User: What is the target, and where does the binder sit? The binder is a nanobody, and both chains are numbered sequentially.

Target: MYTLDTNAIIYYLNGDKDAVQFLNKILARPVTLYVSAMVEIELFSSKNVSQIELSNIEAILETTFNVPIDSRVARLAAKLRRDFNIKIPDSAIAATALLTNTTLITRNDKDFRKIPDLKLERI

Starting nanobody: QVQLQESGGGLVQAGGSLRLSCTVSGRLLSNSALGWFRQAAGKGREFVAAMLWGRDSTYHTDSVKGRFTISKDSAKNTMYLQMNSLKPEDTAVYYCAHNNGGLFGVKPENYPNWGQGTQVTVSS

The two are predicted to dock like this:
Amino acid sequence: MYTLDTNAIIYYLNGDKDAVQFLNKILARPVTLYVSAMVEIELFSSKNVSQIELSNIEAILETTFNVPIDSRVARLAAKLRRDFNIKIPDSAIAATALLTNTTLITRNDKDFRKIPDLKLERI
Amino acid sequence: QVQLQESGGGLVQAGGSLRLSCTVSGRLLSNSALGWFRQAAGKGREFVAAMLWGRDSTYHTDSVKGRFTISKDSAKNTMYLQMNSLKPEDTAVYYCAHNNGGLFGVKPENYPNWGQGTQVTVSS
């Protein structure tokens, strides 16, 4: 089971070779994918989003389990932010992966590597 | 791994209708994505429509929205594309495409499995 970072989704949707190859491999069998509400904010925050891009994002979100930022997620994210100097969006995403006990899939793993208990797969 | 077989292509006059079928051999998961793409002569493969096998969600490119309808028959492991109000610019080879779910997109790279295609020709 996995948690998806925003950039993993964007690279997949854009047909990026490494992202497509990796994600198609894990999707060859049933798998549960988690997406933080923070990722949803980031995906829908893009300016000048085309109708086709909106349809892609909606389809991704329909096939994943959306995780809200409730108090439990928020307080863990706050701790990660204090302890590792991580920006709020990334801390919420990391907290989601930790609380679901999943591997975080991301392209930009620099800040996430600071978190020793976080399982990472860089695409 | 699944195998895909398209059928139902042919020659039709502008304004006419055709229904394409994509029969799937092998196991389809509830989150499997099935899509229709088309390729006009000298062009790349263009997204037409897609569905998630076990859900009600369907997606259509703007140029076919309202004219084309994607549907399924779960008992026959078959996806359909109902094409109404056909135009000469709809002339293409139509392909069925599949991925094993989770994520789907509107690009050919998002689909590892493809059928052989069926020709649709719309005369004016």
């Amino acid at each position: 089971m996995y948690t998806l970072d925003t950039n993993a989704i964007i690279y997949y949707l854009n047909g990026d070779k490494d992202a497509v190859q990796f994600l198609n491999k894990i999707l060859a069998r049933p798998v549960t994918l988690y997406v933080s509400a923070m990722v949803e904010i980031e995906l829908f925050s893009s300016k000048n989003v085309s109708q086709i891009e909106l349809s892609n994002i909606e389809a991704i979100l329909e096939t994943t389990f959306n995780v809200p930022i409730d108090s439990r997620v928020a307080r863990l994210a706050a701790k990660l932010r204090r302890d590792f100097n991580i920006k709020i969006p990334d801390s919420a995403i990391a907290a989601t992966a930790l609380l679901t006990n999943t591997t975080l899939i991301t392209r930009n793993d620099k800040d996430f590597r600071k978190i020793p208990d976080l399982k990472l797969e860089r695409i | 791994q699944v195998q895909l077989q398209e059928s139902g292509g042919g020659l039709v006059q502008a304004g006419g209708s055709l229904r394409l079928s994509c029969t799937v051999s092998g196991r389809l998961l509830s989150n499997s994505a099935l899509g229709w793409f088309r390729q006009a002569a000298g062009k790349g493969r263009e997204f037409v429509a897609a569905m998630l096998w076990g859900r009600d969600s369907t997606y259509h490119t703007d140029s076919v929205k309202g004219r084309f309808t994607i549907s399924k028959d779960s008992a026959k492991n078959t996806m359909y594309l109902q094409m109404n109000s056909l135009k000469p610019e709809d002339t293409a080879v139509y392909y069925c495409a599949h991925n094993n779910g989770g994520l789907f997109g509107v690009k050919p790279e998002n689909y590892p499995n493809w059928g052989q295609g069926t020709q649709v020709t719309v005369s004016s």

Advisor: The target is a bacterial PIN domain-containing protein. The site is mostly helical, running roughly from Y12 to A28 and from I52 to T63, and the starting nanobody meets it mainly through CDR3 and CDR2. All structures and outcomes here are computed predictions, untested by experiment.

User: Take that nanobody as the reference. If it carries L103N+N110T, does binding get stronger?

Advisor: No, it is predicted to weaken. In CDR3, L103 lies against target Y12, L23, L27 and I60, while N110 hydrogen-bonds with the Y12 backbone. The mutant has no reliable pose. Polar asparagine seems ill suited to that hydrophobic patch, but either mutation could be responsible.

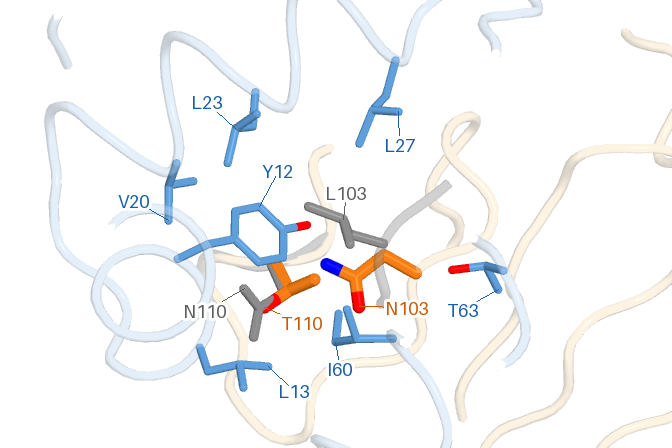
L103N+N110T overlaid on the reference pose near target Y12, L23, L27 and I60, with old side chains gray, new ones orange and target residues blue. Throughout, dashed lines are the polar contacts of just the one model drawn; the text counts only contacts that most of the models share.

User: Does L29A+N110H give the target a stronger partner than the reference?

Advisor: Yes, a much stronger predicted partner, and it becomes the reference. H110 keeps a hydrogen bond to the target's Y12 backbone and also reaches L13, while shortening CDR1 residue 29 gives up target P30. Binder F104 gains a backbone hydrogen bond to N56 and E109 meets G15, though L52 leaves target T63. Histidine may help by combining a polar group with a flat ring, but neither mutation is isolated.

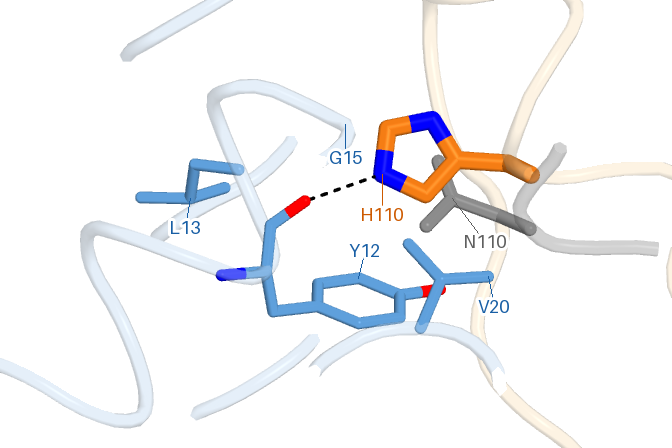
N110H beside target Y12, L13, G15 and V20.

User: Does G101K+L103I enhance binding?

Advisor: No, it sharply reduces predicted binding. Binder G101 only grazes target N24, L27 and A28, and L103 rests against Y12, L27 and I60. The mutant cannot be placed with confidence. Lysine may crowd the loop, or isoleucine's branching may fit poorly.

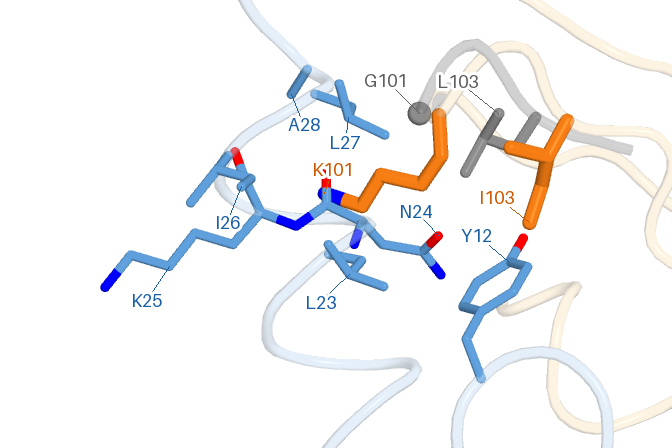
G101K+L103I overlaid on the reference pose near target Y12, L23, N24, L27 and A28.

User: Does N99G+F104L improve complementarity at the interface?

Advisor: No, modelled binding worsens greatly. Binder N99 hydrogen-bonds to target N24, and F104 covers S55, N56 and A59. The mutations remove a polar side chain and an aromatic ring together, and without a dependable pose their effects cannot be separated.

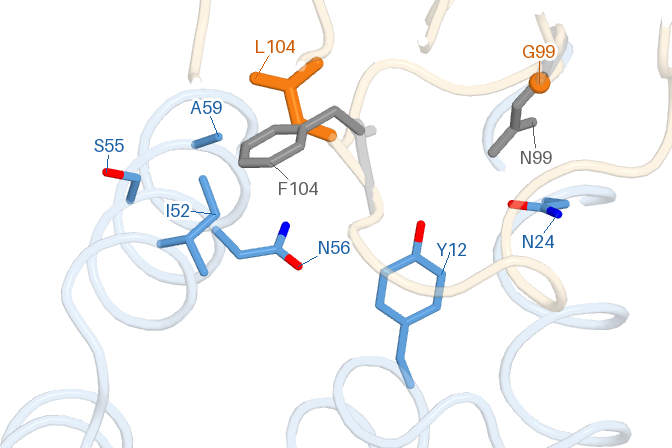
N99G+F104L overlaid on the reference pose near target N24, S55, N56 and A59.

User: If the binder carries G101L+H110Q, does binding get stronger?

Advisor: No, it is expected to weaken greatly, and the pose is uncertain. Glutamine can hydrogen-bond but lacks the ring that H110 sets against target Y12 and L13. This is also another setback involving a large side chain at 101, suggesting limited room there, though both came with a second mutation.

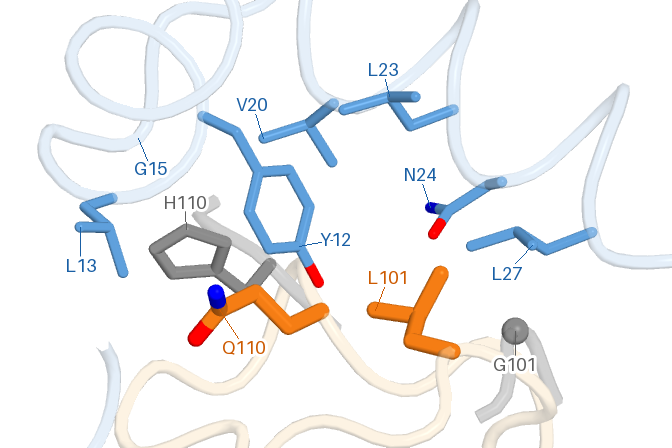
G101L+H110Q near target Y12, L13, V20, N24 and L27.

User: Does F104L alone make a stronger partner?

Advisor: No, a much weaker one in the prediction. Where F104 spans target S55, N56 and A59, leucine keeps only A59, and the backbone hydrogen bond to N56 disappears. Framework residue F47 also loses target I52. The ring's breadth appears to matter along this helix, beyond simple hydrophobicity.

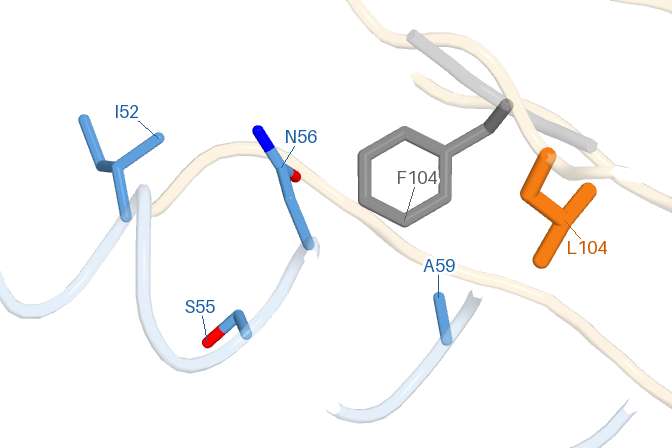
F104L beside target I52, S55, N56 and A59.

User: Does L103W enhance binding?

Advisor: Yes, it greatly enhances predicted binding, and this mutant is the new reference. Tryptophan retains leucine's contacts with target Y12, L27 and I60 and adds L4, L23 and T63. It hydrogen-bonds to T63 and, through its backbone, to Y12. Target N24 swaps a hydrogen bond with binder N99 for one with the H110 backbone. The indole probably fills a hydrophobic pocket that leucine leaves partly empty, while offering an NH to the polar threonine.

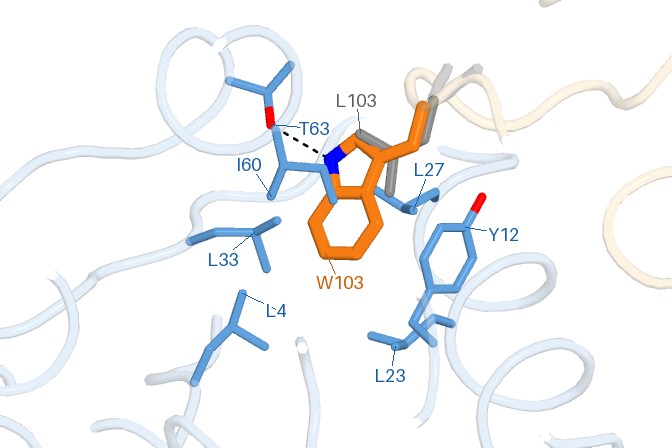
L103W among target L4, Y12, L23, L27, I60 and T63.

User: Does N31W improve complementarity?

Advisor: No, computed binding worsens substantially. N31, in CDR1, hydrogen-bonds to the backbone of target L27, whereas tryptophan rests against P30 without that bond. A small polar anchor seems worth more here than added surface.

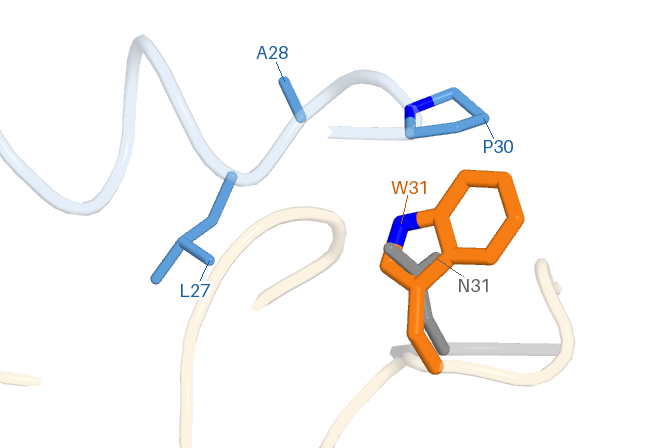
N31W near target L27, A28 and P30.

User: With H110Y, does binding get stronger?

Advisor: No, it is predicted to weaken markedly. Tyrosine still touches target Y12 and V20, but loses both the hydrogen bond to the Y12 backbone and the binder's backbone bond to N24. A ring alone is apparently insufficient, and histidine's compact shape may place its nitrogen where the longer tyrosine cannot put its hydroxyl.

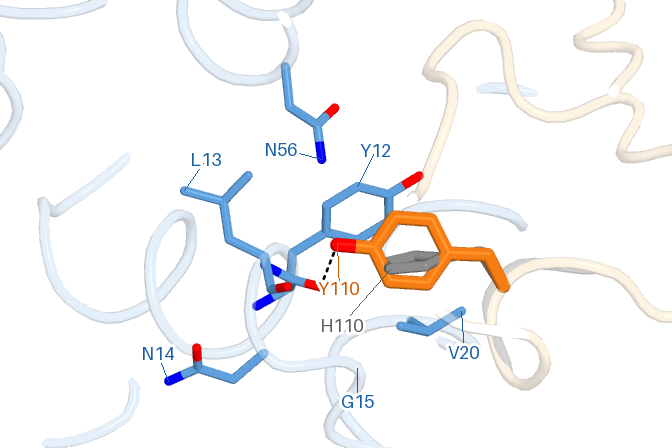
H110Y near target Y12, L13, G15 and V20.

User: Does Y59H+K107L give the target a stronger partner?

Advisor: No, a weaker predicted partner. In CDR2, Y59 lies against target S55 and A59, which histidine merely brushes. In CDR3, leucine keeps K107's contact with target N14 but loses G15. Binder R55's salt bridge to E62 and H110's backbone bond to N24 also go. Both shorter side chains seem to cover less, so the blame cannot be assigned to one.

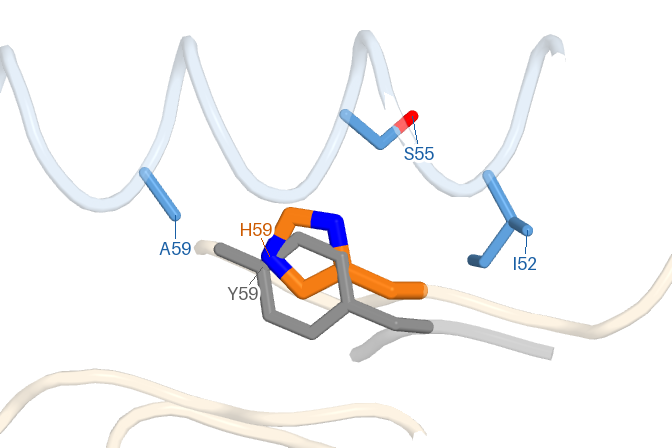
Y59H beside target I52, S55 and A59.

User: Does G102D+F104W enhance binding?

Advisor: No, it strongly reduces modelled binding. Aspartate touches target T63, which G102 hardly reaches, but brings charge close to the hydrophobic pocket. W104 meets the same target residues as F104, namely I52, S55, N56 and A59, yet lacks the backbone hydrogen bond to N56. H110's bond to N24 is lost too. Either the charge or the extra bulk could be unsettling CDR3.

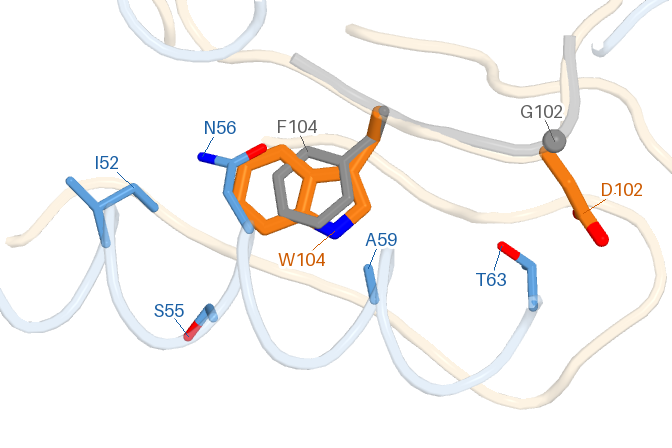
G102D+F104W near target I52, S55, N56, A59 and T63.

User: Does P112Y improve complementarity?

Advisor: No, predicted binding is essentially unchanged, so the reference stays. Binder P112 only skims target N24, and tyrosine makes no consistent contact, suggesting a peripheral position. H110's backbone bond to N24 disappears without evident cost, so that bond alone may not explain the other setbacks.

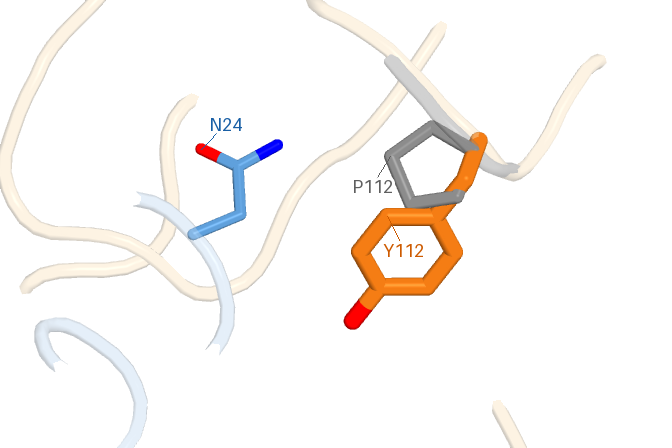
P112Y near target N24.

User: If the binder carries Y59N, does binding get stronger?

Advisor: No, it is expected to weaken considerably. Asparagine trades tyrosine's contacts with target S55 and A59 for contact with I52 and a hydrogen bond to its backbone. Binder F104 meanwhile loses I52 and S55. The new bond apparently cannot replace a large ring that covers the helix and may support F104.

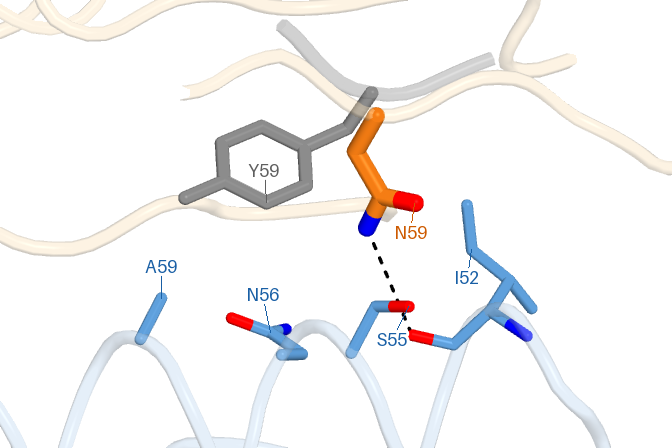
Y59N near target I52, S55, N56 and A59.

User: Does G105S make a stronger partner?

Advisor: No, a far weaker one by prediction, with no trustworthy pose. Binder G105 has only marginal contact with target Y12 and N56, so lost contacts do not explain this. The loop may need glycine's backbone freedom or its lack of a side chain.

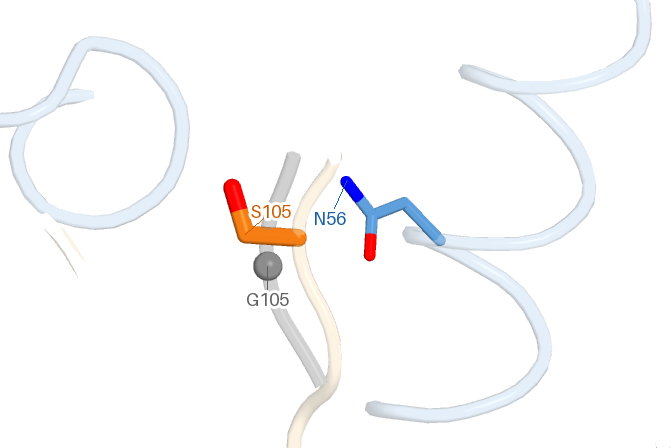
G105S near target N56.

User: Does G102P+V106I enhance binding?

Advisor: Yes, it enhances predicted binding, and both mutations join the reference. Proline sits against target L27 and T63, which glycine only approaches, and I106 keeps valine's contact with I52. Binder N99 regains its hydrogen bond to N24. Proline may stiffen the loop while adding nonpolar surface, and isoleucine may fit more snugly, but their separate contributions are unknown.

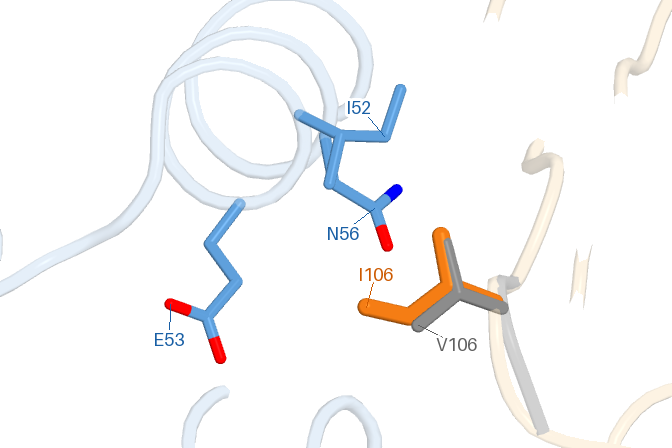
V106I beside target I52, E53 and N56.

User: Does W103F+I106T improve complementarity?

Advisor: No, modelled binding worsens sharply. Phenylalanine keeps target Y12, L27, I60 and T63, but misses L4 and L23 and cannot form the indole's hydrogen bond to T63. Threonine scarcely reaches target I52, and binder Y59 shifts from A59 to I52. Both mutations shed hydrophobic contact, so both plausibly contribute.

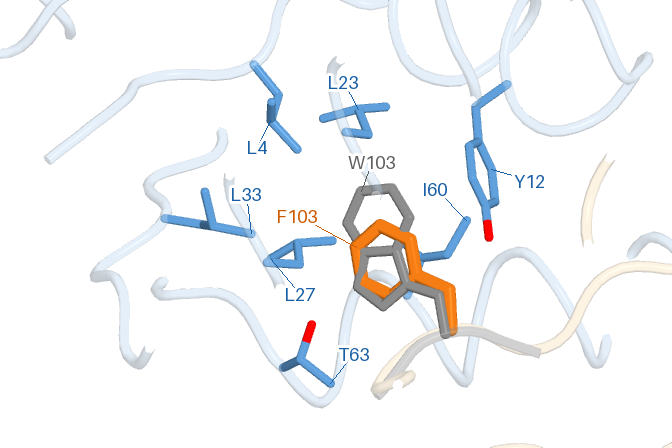
W103F among target L4, Y12, L23, L27, I60 and T63.

User: With P102R+G105L, does binding get stronger?

Advisor: No, it is predicted to weaken greatly. Arginine hydrogen-bonds to the backbone of target R29 and V31 and keeps T63, but gives up proline's contact with L27. L105 now touches target Y12. However, binder F47 loses I52, and Y59 moves from A59 to I52. The new contacts may come at the price of a displaced loop, consistent with G105S, though arginine could share the blame.

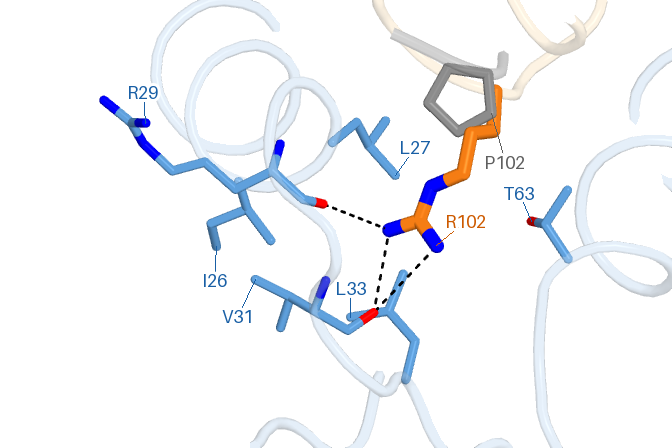
P102R near target L27, R29, V31 and T63.

User: Which design is best overall?

Advisor: The one carrying L29A+G102P+L103W+V106I+N110H. It has a confidently modelled interface and is predicted to bind far better than the starting nanobody.

Final nanobody: QVQLQESGGGLVQAGGSLRLSCTVSGRLASNSALGWFRQAAGKGREFVAAMLWGRDSTYHTDSVKGRFTISKDSAKNTMYLQMNSLKPEDTAVYYCAHNNGPWFGIKPEHYPNWGQGTQVTVSS

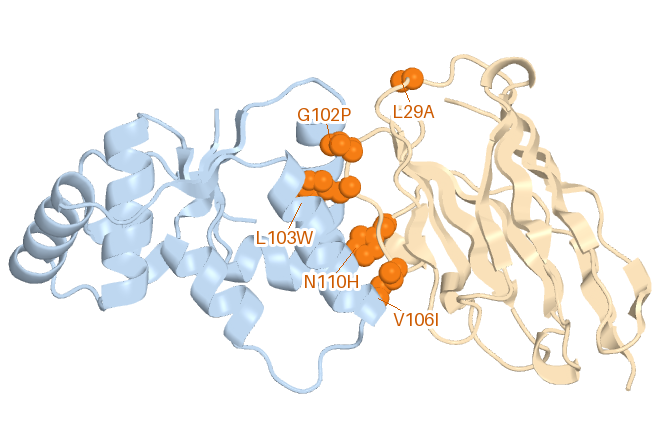
The final complex, with the target pale blue, the binder pale orange and side chains that differ from the start as orange spheres.

User: What does this target want from a binder?

Advisor: The predictions favor an interface centred on CDR3. Tryptophan at 103 fills the pocket of target L4, Y12, L23, L27 and I60 and hydrogen-bonds to T63. Phenylalanine at 104 and tyrosine at 59 cover the helix around target S55 and A59, while histidine at 110 bonds to the Y12 backbone. Proline at 102 and isoleucine at 106 are favored as a pair, giving nonpolar contact with target L27 and I52.

Around that core, the modelled interface keeps polar links from binder N31 to the L27 backbone, N99 to N24, and R55 to E62, with K107 and E109 near target G15.

The predictions argue against shrinking the rings at 59, 103 or 104, putting tryptophan at 31 or tyrosine at 110, and replacing G105. Bulk at 101 and charge at 102 also look unfavorable, though both appear only alongside other mutations.